# Mutating a nanobody against bacterial ribosomal protein bL21

The surface covered by this nanobody was mostly β-strand, with an exposed backbone edge, several charged side chains and a neighbouring hydrophobic patch. It belonged to bL21, a protein of the bacterial large ribosomal subunit.

Target sequence: MYAIIEESGGQRIVEQGEDILVDLLEQGQAQKGAKLTFDKVLVVGETGGSAKIGAPYVGGASVTAEVVEPVVMGDKVFIHKFRSKKGYNRKTGHRQRFTHVKITGIHG

Starting nanobody: QVQLVESGGGLVQAGGSLRLSCAASGLTDSILLMAWFRRAPGKEREFVAAIFERGGSTYYADSVKGRFTISRDHAKNTVSLQMNSLRPEDTAVYYCAAYLLLGGRRIGDRRVETYWGQGTRVTVSA

Folding the sequences together gives this model.
């Protein structure tokens, strides 16, 4: 089961059990195991099966996730986001920080 | 720049047919799917039909199943919507959309960009 979700100002395709990086939660103070819900779902479907496509969002659809690591550094190994980030420059030598989450469920 | 340009709209009597076309240019990344949406006067935009690039699977809103057919012409880089047995309720501006998978196959970063055309008007008279 997969979904296309809108979060952190962009869209991404996710699958159940996938690890993704999101914008830093709670200024890095999120706890491991904290739960998240993404409710802006553009597409939800099963590989080789049916799909629902929203206009723009699929009503009643959601994607759930759980914090694996509250703070990780955003280098090229973990996220392509640095290459596609517009208007962002690394300021004063800081690397952009993210929260690592695992997709726990795709509902819709 | 990615551009989607719709064409084929117009005025048609109920029971008639129209074929919409959407020409895509400037595509630099993989297409996941292309779709048609519509917005009737005073209503929100609604899904009409979609075609997935991989496998060519098609999906339709219940209101258009059996009357509309979405198709993809890879040689002309177009997506089309054949609309048969048209009803006054099909009156709307029809929009083409493309969902592109951007580069970055790293852990958890499969970004999608959605592009929209400006729309083509379809009017179905009684």
């Amino acid at each position: 089961m997969y979904a296309i979700i809108e979060e952190s100002g962009g869209q991404r395709i996710v699958e159940q059990g996938e690890d993704i990086l999101v914008d830093l939660l709670e200024q890095g103070q999120a706890q491991k195991g904290a739960k998240l819900t993404f409710d802006k779902v553009l597409v939800v479907g099963e590989t080789g099966g049916s799909a629902k496509i929203g206009a723009p969002y699929v009503g009643g659809a959601s994607v759930t996730a759980e914090v694996v690591e509250p703070v990780v550094m955003g280098d090229k190994v973990f996220i392509h986001k640095f290459r596609s980030k517009k208007g962002y420059n690394r300021k004063t030598g800081h690397r952009q920080r993210f929260t690592h989450v695992k997709i726990t469920g795709i509902h819709g | 720049q990615v551009q989607l340009v719709e064409s084929g709209g117009g005025l048609v009597q109920a029971g008639g047919s129209l074929r919409l076309s959407c020409a895509a240019s400037g595509l630099t990344d993989s297409i996941l799917l292309m779709a048609w949406f519509r917005r009737a006067p005073g209503k929100e935009r609604e899904f009409v039909a979609a075609i997935f690039e991989r496998g060519g699977s098609t999906y339709y809103a219940d209101s258009v199943k059996g009357r509309f057919t979405i198709s993809r012409d890879h040689a002309k880089n177009t997506v089309s919507l054949q609309m048969n047995s048209l009803r006054p309720e099909d009156t709307a501006v029809y929009y083409c959309a493309a969902y592109l998978l951007l580069g970055g196959r790293r852990i958890g970063d499969r970004r999608v960009e959605t592009y929209w055309g400006q729309g083509t008007r379809v009017t179905v008279s009684a």

Every structure and every effect on binding described here came from a model's predictions, and none was measured. Residues were numbered sequentially along each chain, without an antibody numbering scheme.

At the start, the nanobody's third binding loop, CDR3, lay along the strand edge, its Arg110 and Val112 making backbone hydrogen bonds with target Ile13 and Gln11. Framework residues Phe37 and Phe47, with CDR2 residues Phe52 and Tyr59, covered the target stretch from Gly49 to Ala55. Each step was made on the baseline, the best design so far, and compared with it.

1. Thr114→Met in CDR3 was predicted to be tolerated, leaving binding about the same. Threonine had only grazed target Gln11, whereas the longer methionine packed against it. The added contact brought no clear benefit, and threonine stayed.

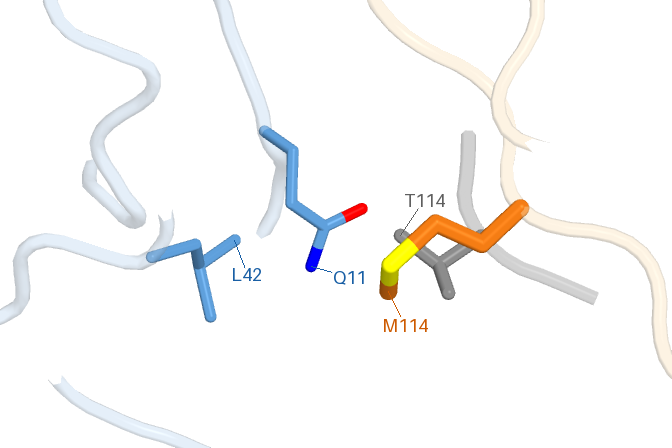
Thr114→Met beside target Gln11 and Leu42, with the old side chain gray, the new one orange and target residues blue. The close-ups each come from a single predicted structure, whose polar contacts are dashed; the text goes by what most predictions agree on, which may be fewer bonds.

2. Tyr99→Met with Gly108→Ser, both in CDR3, gave a far poorer predicted binder. Tyr99 had lightly touched target Ile4 and Val43, and Gly108 had shared a backbone hydrogen bond with target Asp19. The model could not place the variant reliably, and neither mutation could be blamed alone. Both were dropped.

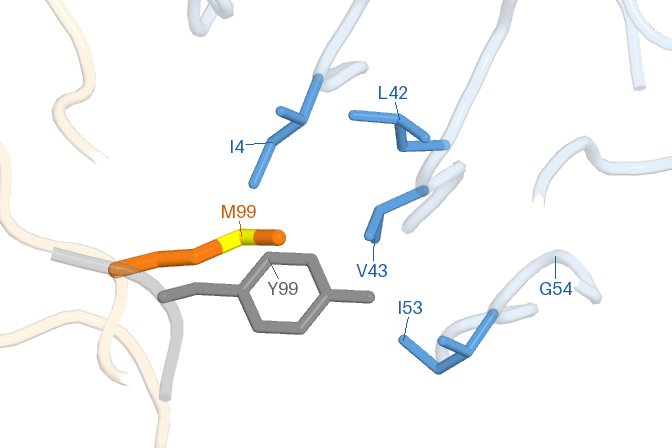
Tyr99→Met among target Ile4, Leu42, Val43 and Ile53.

3. Tyr99→Phe with Gly103→Ala was predicted to weaken binding greatly. The first removed a hydroxyl beside the target's hydrophobic patch, and the second added a methyl at a CDR3 position without lasting target contact. No dependable pose emerged to explain the loss, and the baseline stood.

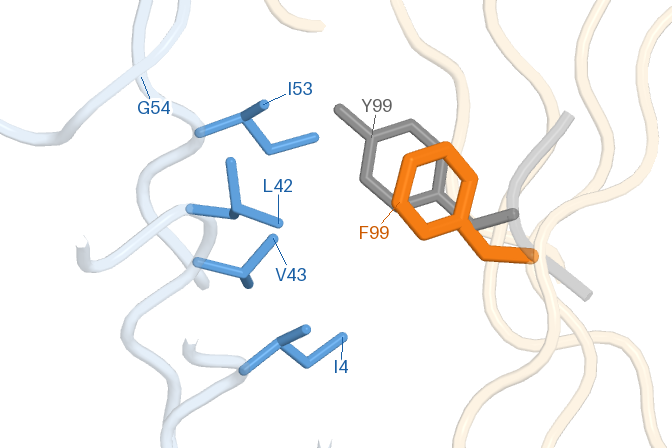
Tyr99→Phe near target Ile4, Val43 and Gly54.

4. Gly108→Lys made the nanobody less likely to bind, by the model, and was discarded. The pose became uncertain. Glycine can adopt backbone angles that strain other residues, so it may have allowed the loop shape that reached target Asp19.

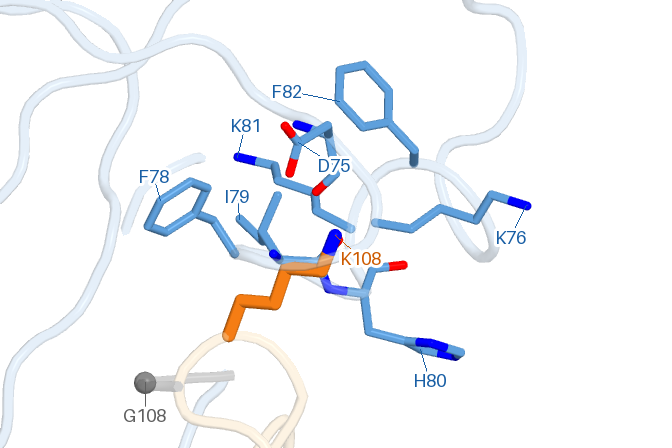
Gly108→Lys, overlaid on the earlier pose, near target Asp75, Phe78 and His80.

5. Phe52→Leu with Arg110→Gly was predicted to be severely damaging. Phe52 had rested on target Ala51, while Arg110 had packed against target Ile13 and formed salt bridges with Glu15 and Glu18. Glycine could supply no such side-chain contacts, but the two mutations' effects were inseparable and the pose was unreliable. Neither was kept.

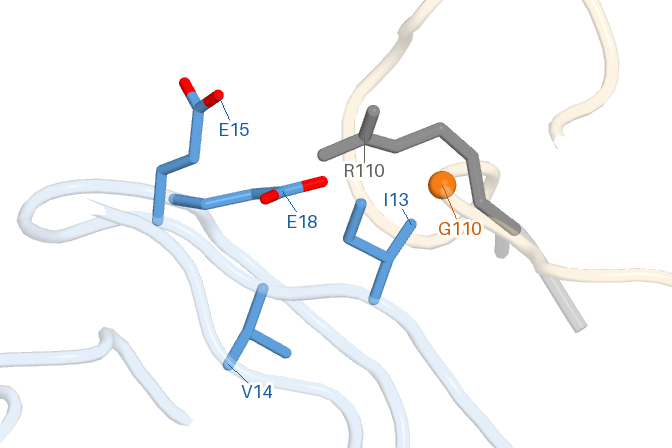
Arg110→Gly beside target Ile13, Glu15 and Glu18.

6. Leu33→Val in CDR1 with Phe52→Asp in CDR2 was predicted to impair binding, so the baseline held. The original side chains had brushed target Val43 and covered Ala51, respectively. Shortening one and charging the other plausibly suited this nonpolar surface poorly, though the variant had no trustworthy pose to check.

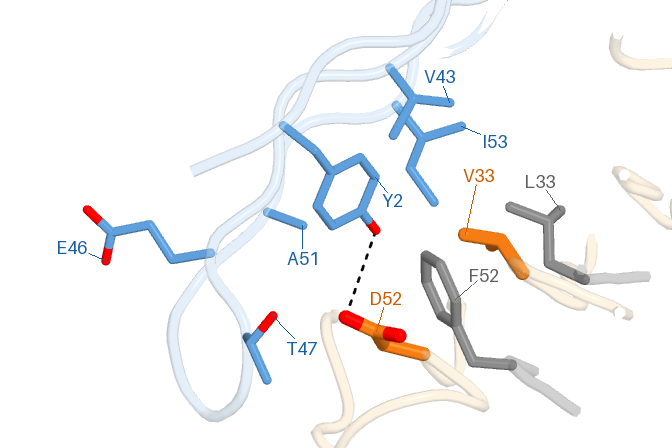
Leu33→Val and Phe52→Asp near target Tyr2, Val43 and Ala51.

7. Gly104→Pro with Ile107→Pro produced a better predicted binder, which became the baseline. Gly104 had made no persistent contact, Ile107 had just reached target Asp19, and neither proline touched the target consistently. Contacts therefore did not explain the gain. Proline restricts the backbone, so one or both may have steadied CDR3 in a useful shape.

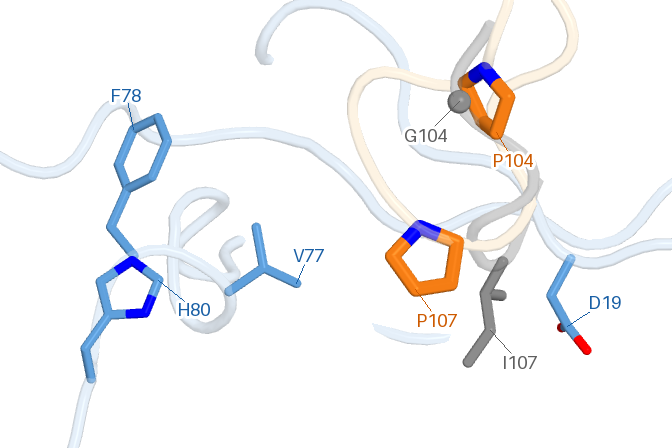
Gly104→Pro and Ile107→Pro with target Asp19, Val77, Phe78 and His80.

8. Val112→Tyr was predicted to weaken binding sharply and was rejected. Valine had nestled among target Ile4, Gln11, Arg12 and Ile13 while pairing with the Gln11 backbone. The variant could not be positioned with confidence, perhaps because a large ring did not fit where the compact, strand-favoring valine had.

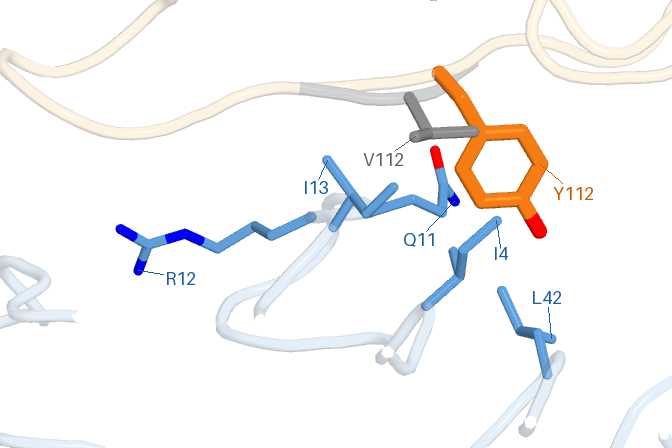
Val112→Tyr among target Ile4, Gln11, Arg12 and Ile13.

9. Glu113→Lys in CDR3 was predicted to improve binding and was carried forward. Both side chains made only glancing contact with target Gln11, which left the gain unexplained. Reversing the charge may have acted through longer-range electrostatics.

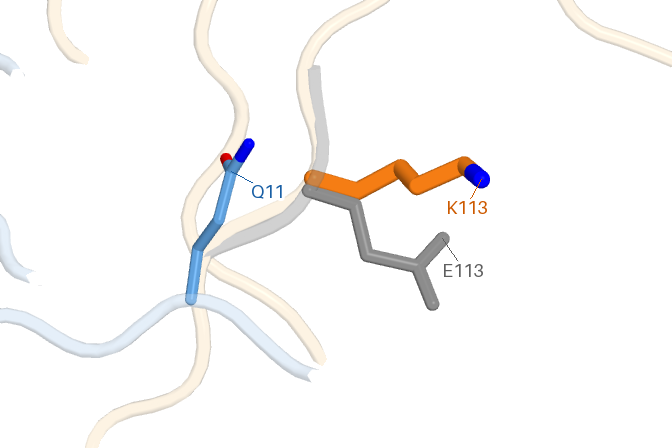
Glu113→Lys next to target Gln11.

10. Tyr99→Asp left the nanobody far less likely to bind, by the model. In this baseline, tyrosine had skimmed target Ile4, Val43, Ile53 and Gly54. The variant's placement was uncertain, but a carboxylate would probably be costly in such nonpolar surroundings. Tyrosine stayed.

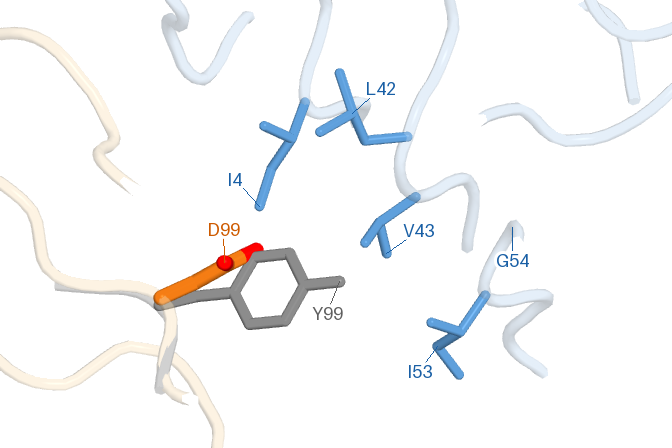
Tyr99→Asp, overlaid on the earlier pose, among target Ile4, Val43, Ile53 and Gly54.

11. Tyr99→Leu was predicted to be highly damaging and was set aside. Leucine offered the same target patch a nonpolar side chain, yet no reliable pose resulted. Hydrophobicity alone thus seemed insufficient, and tyrosine's shape, reach or hydroxyl might have mattered.

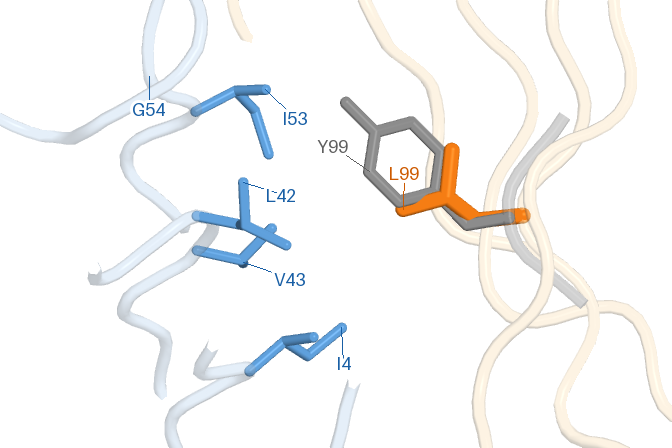
Tyr99→Leu near target Ile4, Leu42, Val43 and Ile53.

12. Arg111→Leu in CDR3 yielded a poorer predicted binder and was not retained. Both residues touched target Gln11 and Arg12 only lightly. Elsewhere, binder Phe37 gained contact with target Gly54, and binder Arg106 settled against target Phe98, close to the positive Arg12. Repulsion there may have contributed, but the contacts gave no clear cause.

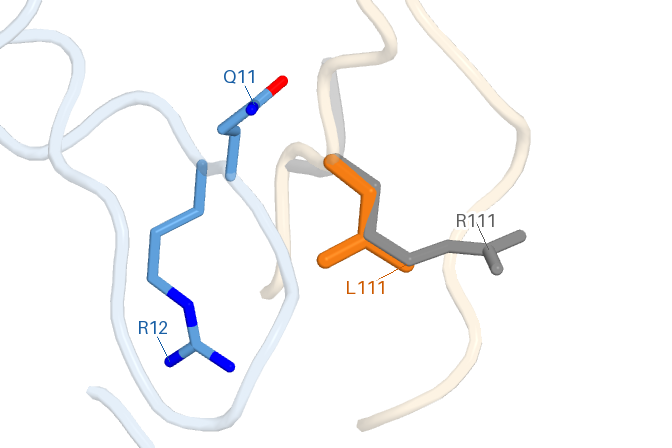
Arg111→Leu beside target Gln11 and Arg12.

13. Arg106→Tyr in CDR3 was predicted to strengthen binding and entered the baseline. Arginine had scarcely reached target Phe98. Tyrosine lay against target Leu21 and hydrogen-bonded to both its backbone and target Arg12, suggesting that a neutral ring with a polar tip suited this mixed surface. Binder Leu101 also gained packing against target Ile13, although binder Arg105 came near the like-charged target Arg12.

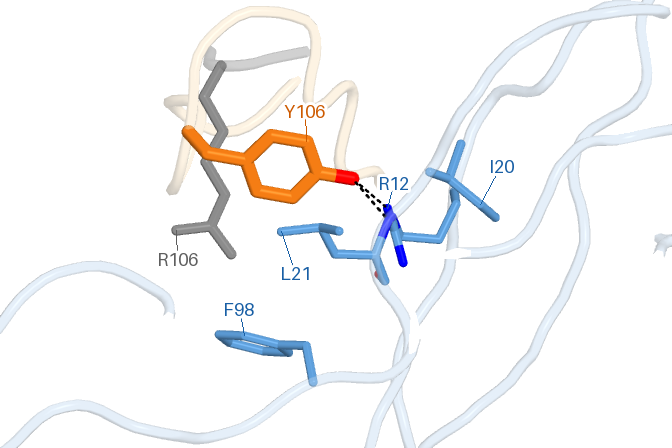
Arg106→Tyr among target Arg12, Ile20, Leu21 and Phe98.

14. Arg110→Gly, this time alone, was predicted to impair binding, and arginine remained. The backbone hydrogen bond to target Ile13 survived, but the side-chain packing and the salt bridges to target Glu15 and Glu18 vanished. Binder Leu101 also lost its hold on target Ile13. New contacts elsewhere, including binder Phe52 on target Tyr2, apparently did not compensate.

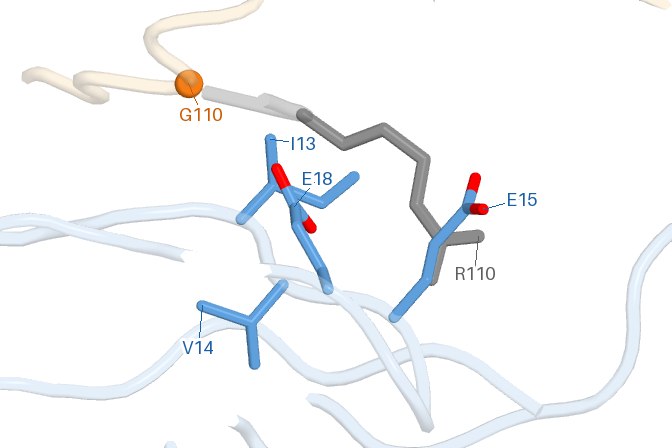
Arg110→Gly alongside target Ile13, Val14, Glu15 and Glu18.

15. Tyr99→Phe on its own gave a poorer predicted binder and was dropped. Phenylalanine packed against target Leu42, whereas tyrosine had only brushed Leu42, Val43, Ile53 and Gly54. A loss despite closer packing pointed to a role for the hydroxyl, although no hydrogen bond to the target accounted for it.

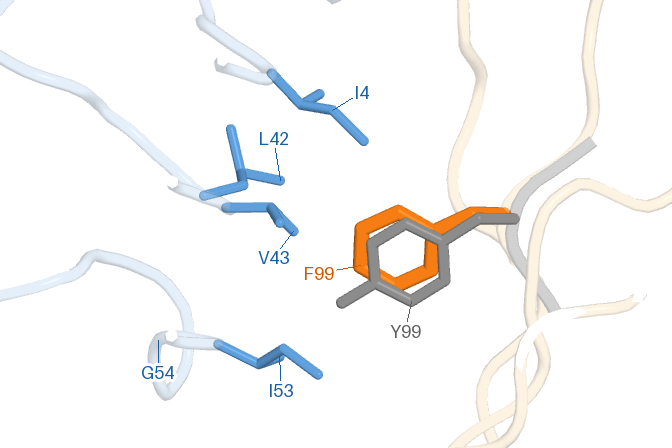
Tyr99→Phe among target Leu42, Val43, Ile53 and Gly54.

16. Val112→Gln was predicted to impair binding severely, leaving the baseline unchanged. Valine had fitted against target Ile4, Gln11 and Ile13, and the model found no convincing placement with glutamine. Like tyrosine in step 8, glutamine was larger and more polar, which suggested a snug hydrophobic site.

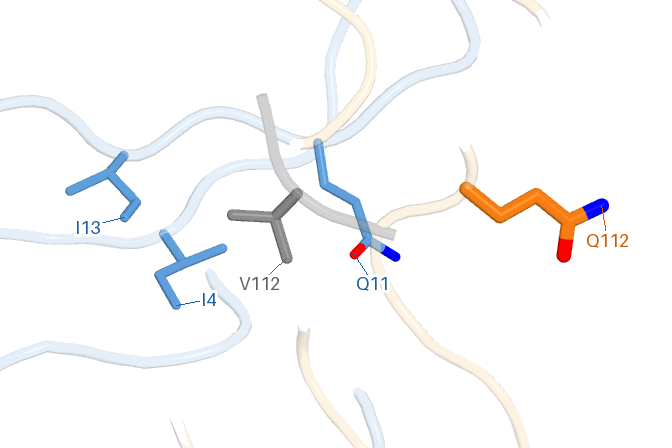
Val112→Gln, overlaid on the earlier pose, near target Ile4, Gln11 and Ile13.

17. Tyr59→Phe in CDR2 was predicted to be tolerated, with no clear change, and was not adopted. The hydrogen bond to the backbone of target Gly49 disappeared, but the ring still covered Ser50, Ala51 and Ile53. Binder Phe52 and Val112 gained contacts with target Ala51 and Arg12, respectively. This hydroxyl appeared dispensable, unlike that of binder Tyr99.

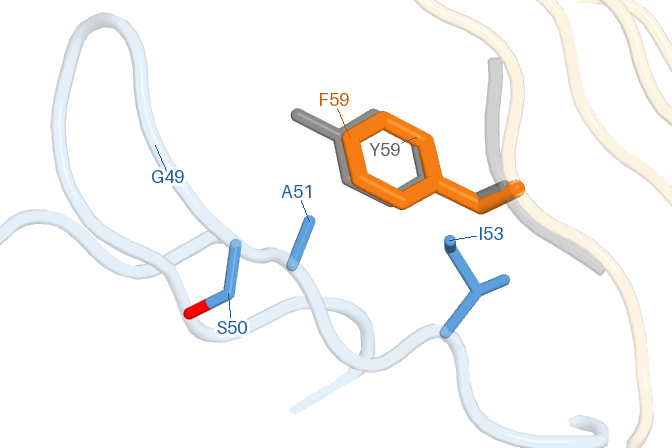
Tyr59→Phe beside target Gly49, Ser50, Ala51 and Ile53.

The best design overall carried Gly104→Pro, Arg106→Tyr, Ile107→Pro and Glu113→Lys, all in CDR3. It was a far better predicted binder than the starting nanobody, and its interface was modelled with confidence.

Final nanobody: QVQLVESGGGLVQAGGSLRLSCAASGLTDSILLMAWFRRAPGKEREFVAAIFERGGSTYYADSVKGRFTISRDHAKNTVSLQMNSLRPEDTAVYYCAAYLLLGPRYPGDRRVKTYWGQGTRVTVSA

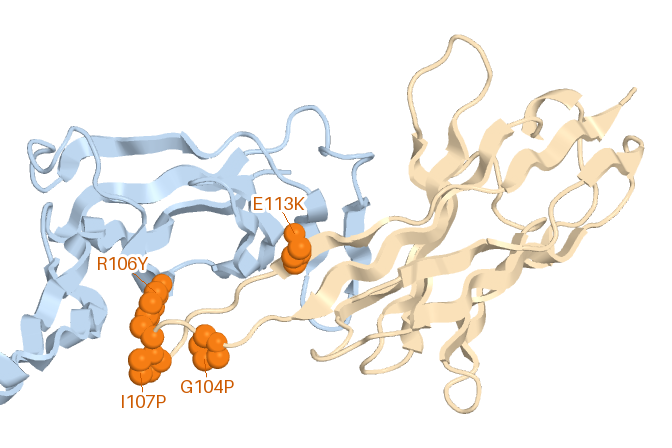
The whole final complex, with the target pale blue, the binder pale orange and side chains that differ from the start as orange spheres.

The predictions favored a binder that paired CDR3 with the target's Gln11–Ile13 strand. They preferred a compact, hydrophobic valine at binder position 112, a long, positive arginine at 110 to meet target Glu15 and Glu18, and a tyrosine at 106 to link target Arg12 and Leu21. At the hydrophobic patch, they favored tyrosine specifically at binder position 99, despite its light contacts, and accepted either tyrosine or phenylalanine at 59. Binder Phe37 and Phe47 added packing, and Asp109 formed a salt bridge with target Arg12, but none of these was varied.

Around that core, the model favored the binder's proline pair at 104 and 107, lysine at 113, arginine at 111 and glycine at 108. The changes to avoid, by these predictions, were larger or more polar side chains at 112, removal of the arginine at 110, and replacement of Tyr99, even by phenylalanine.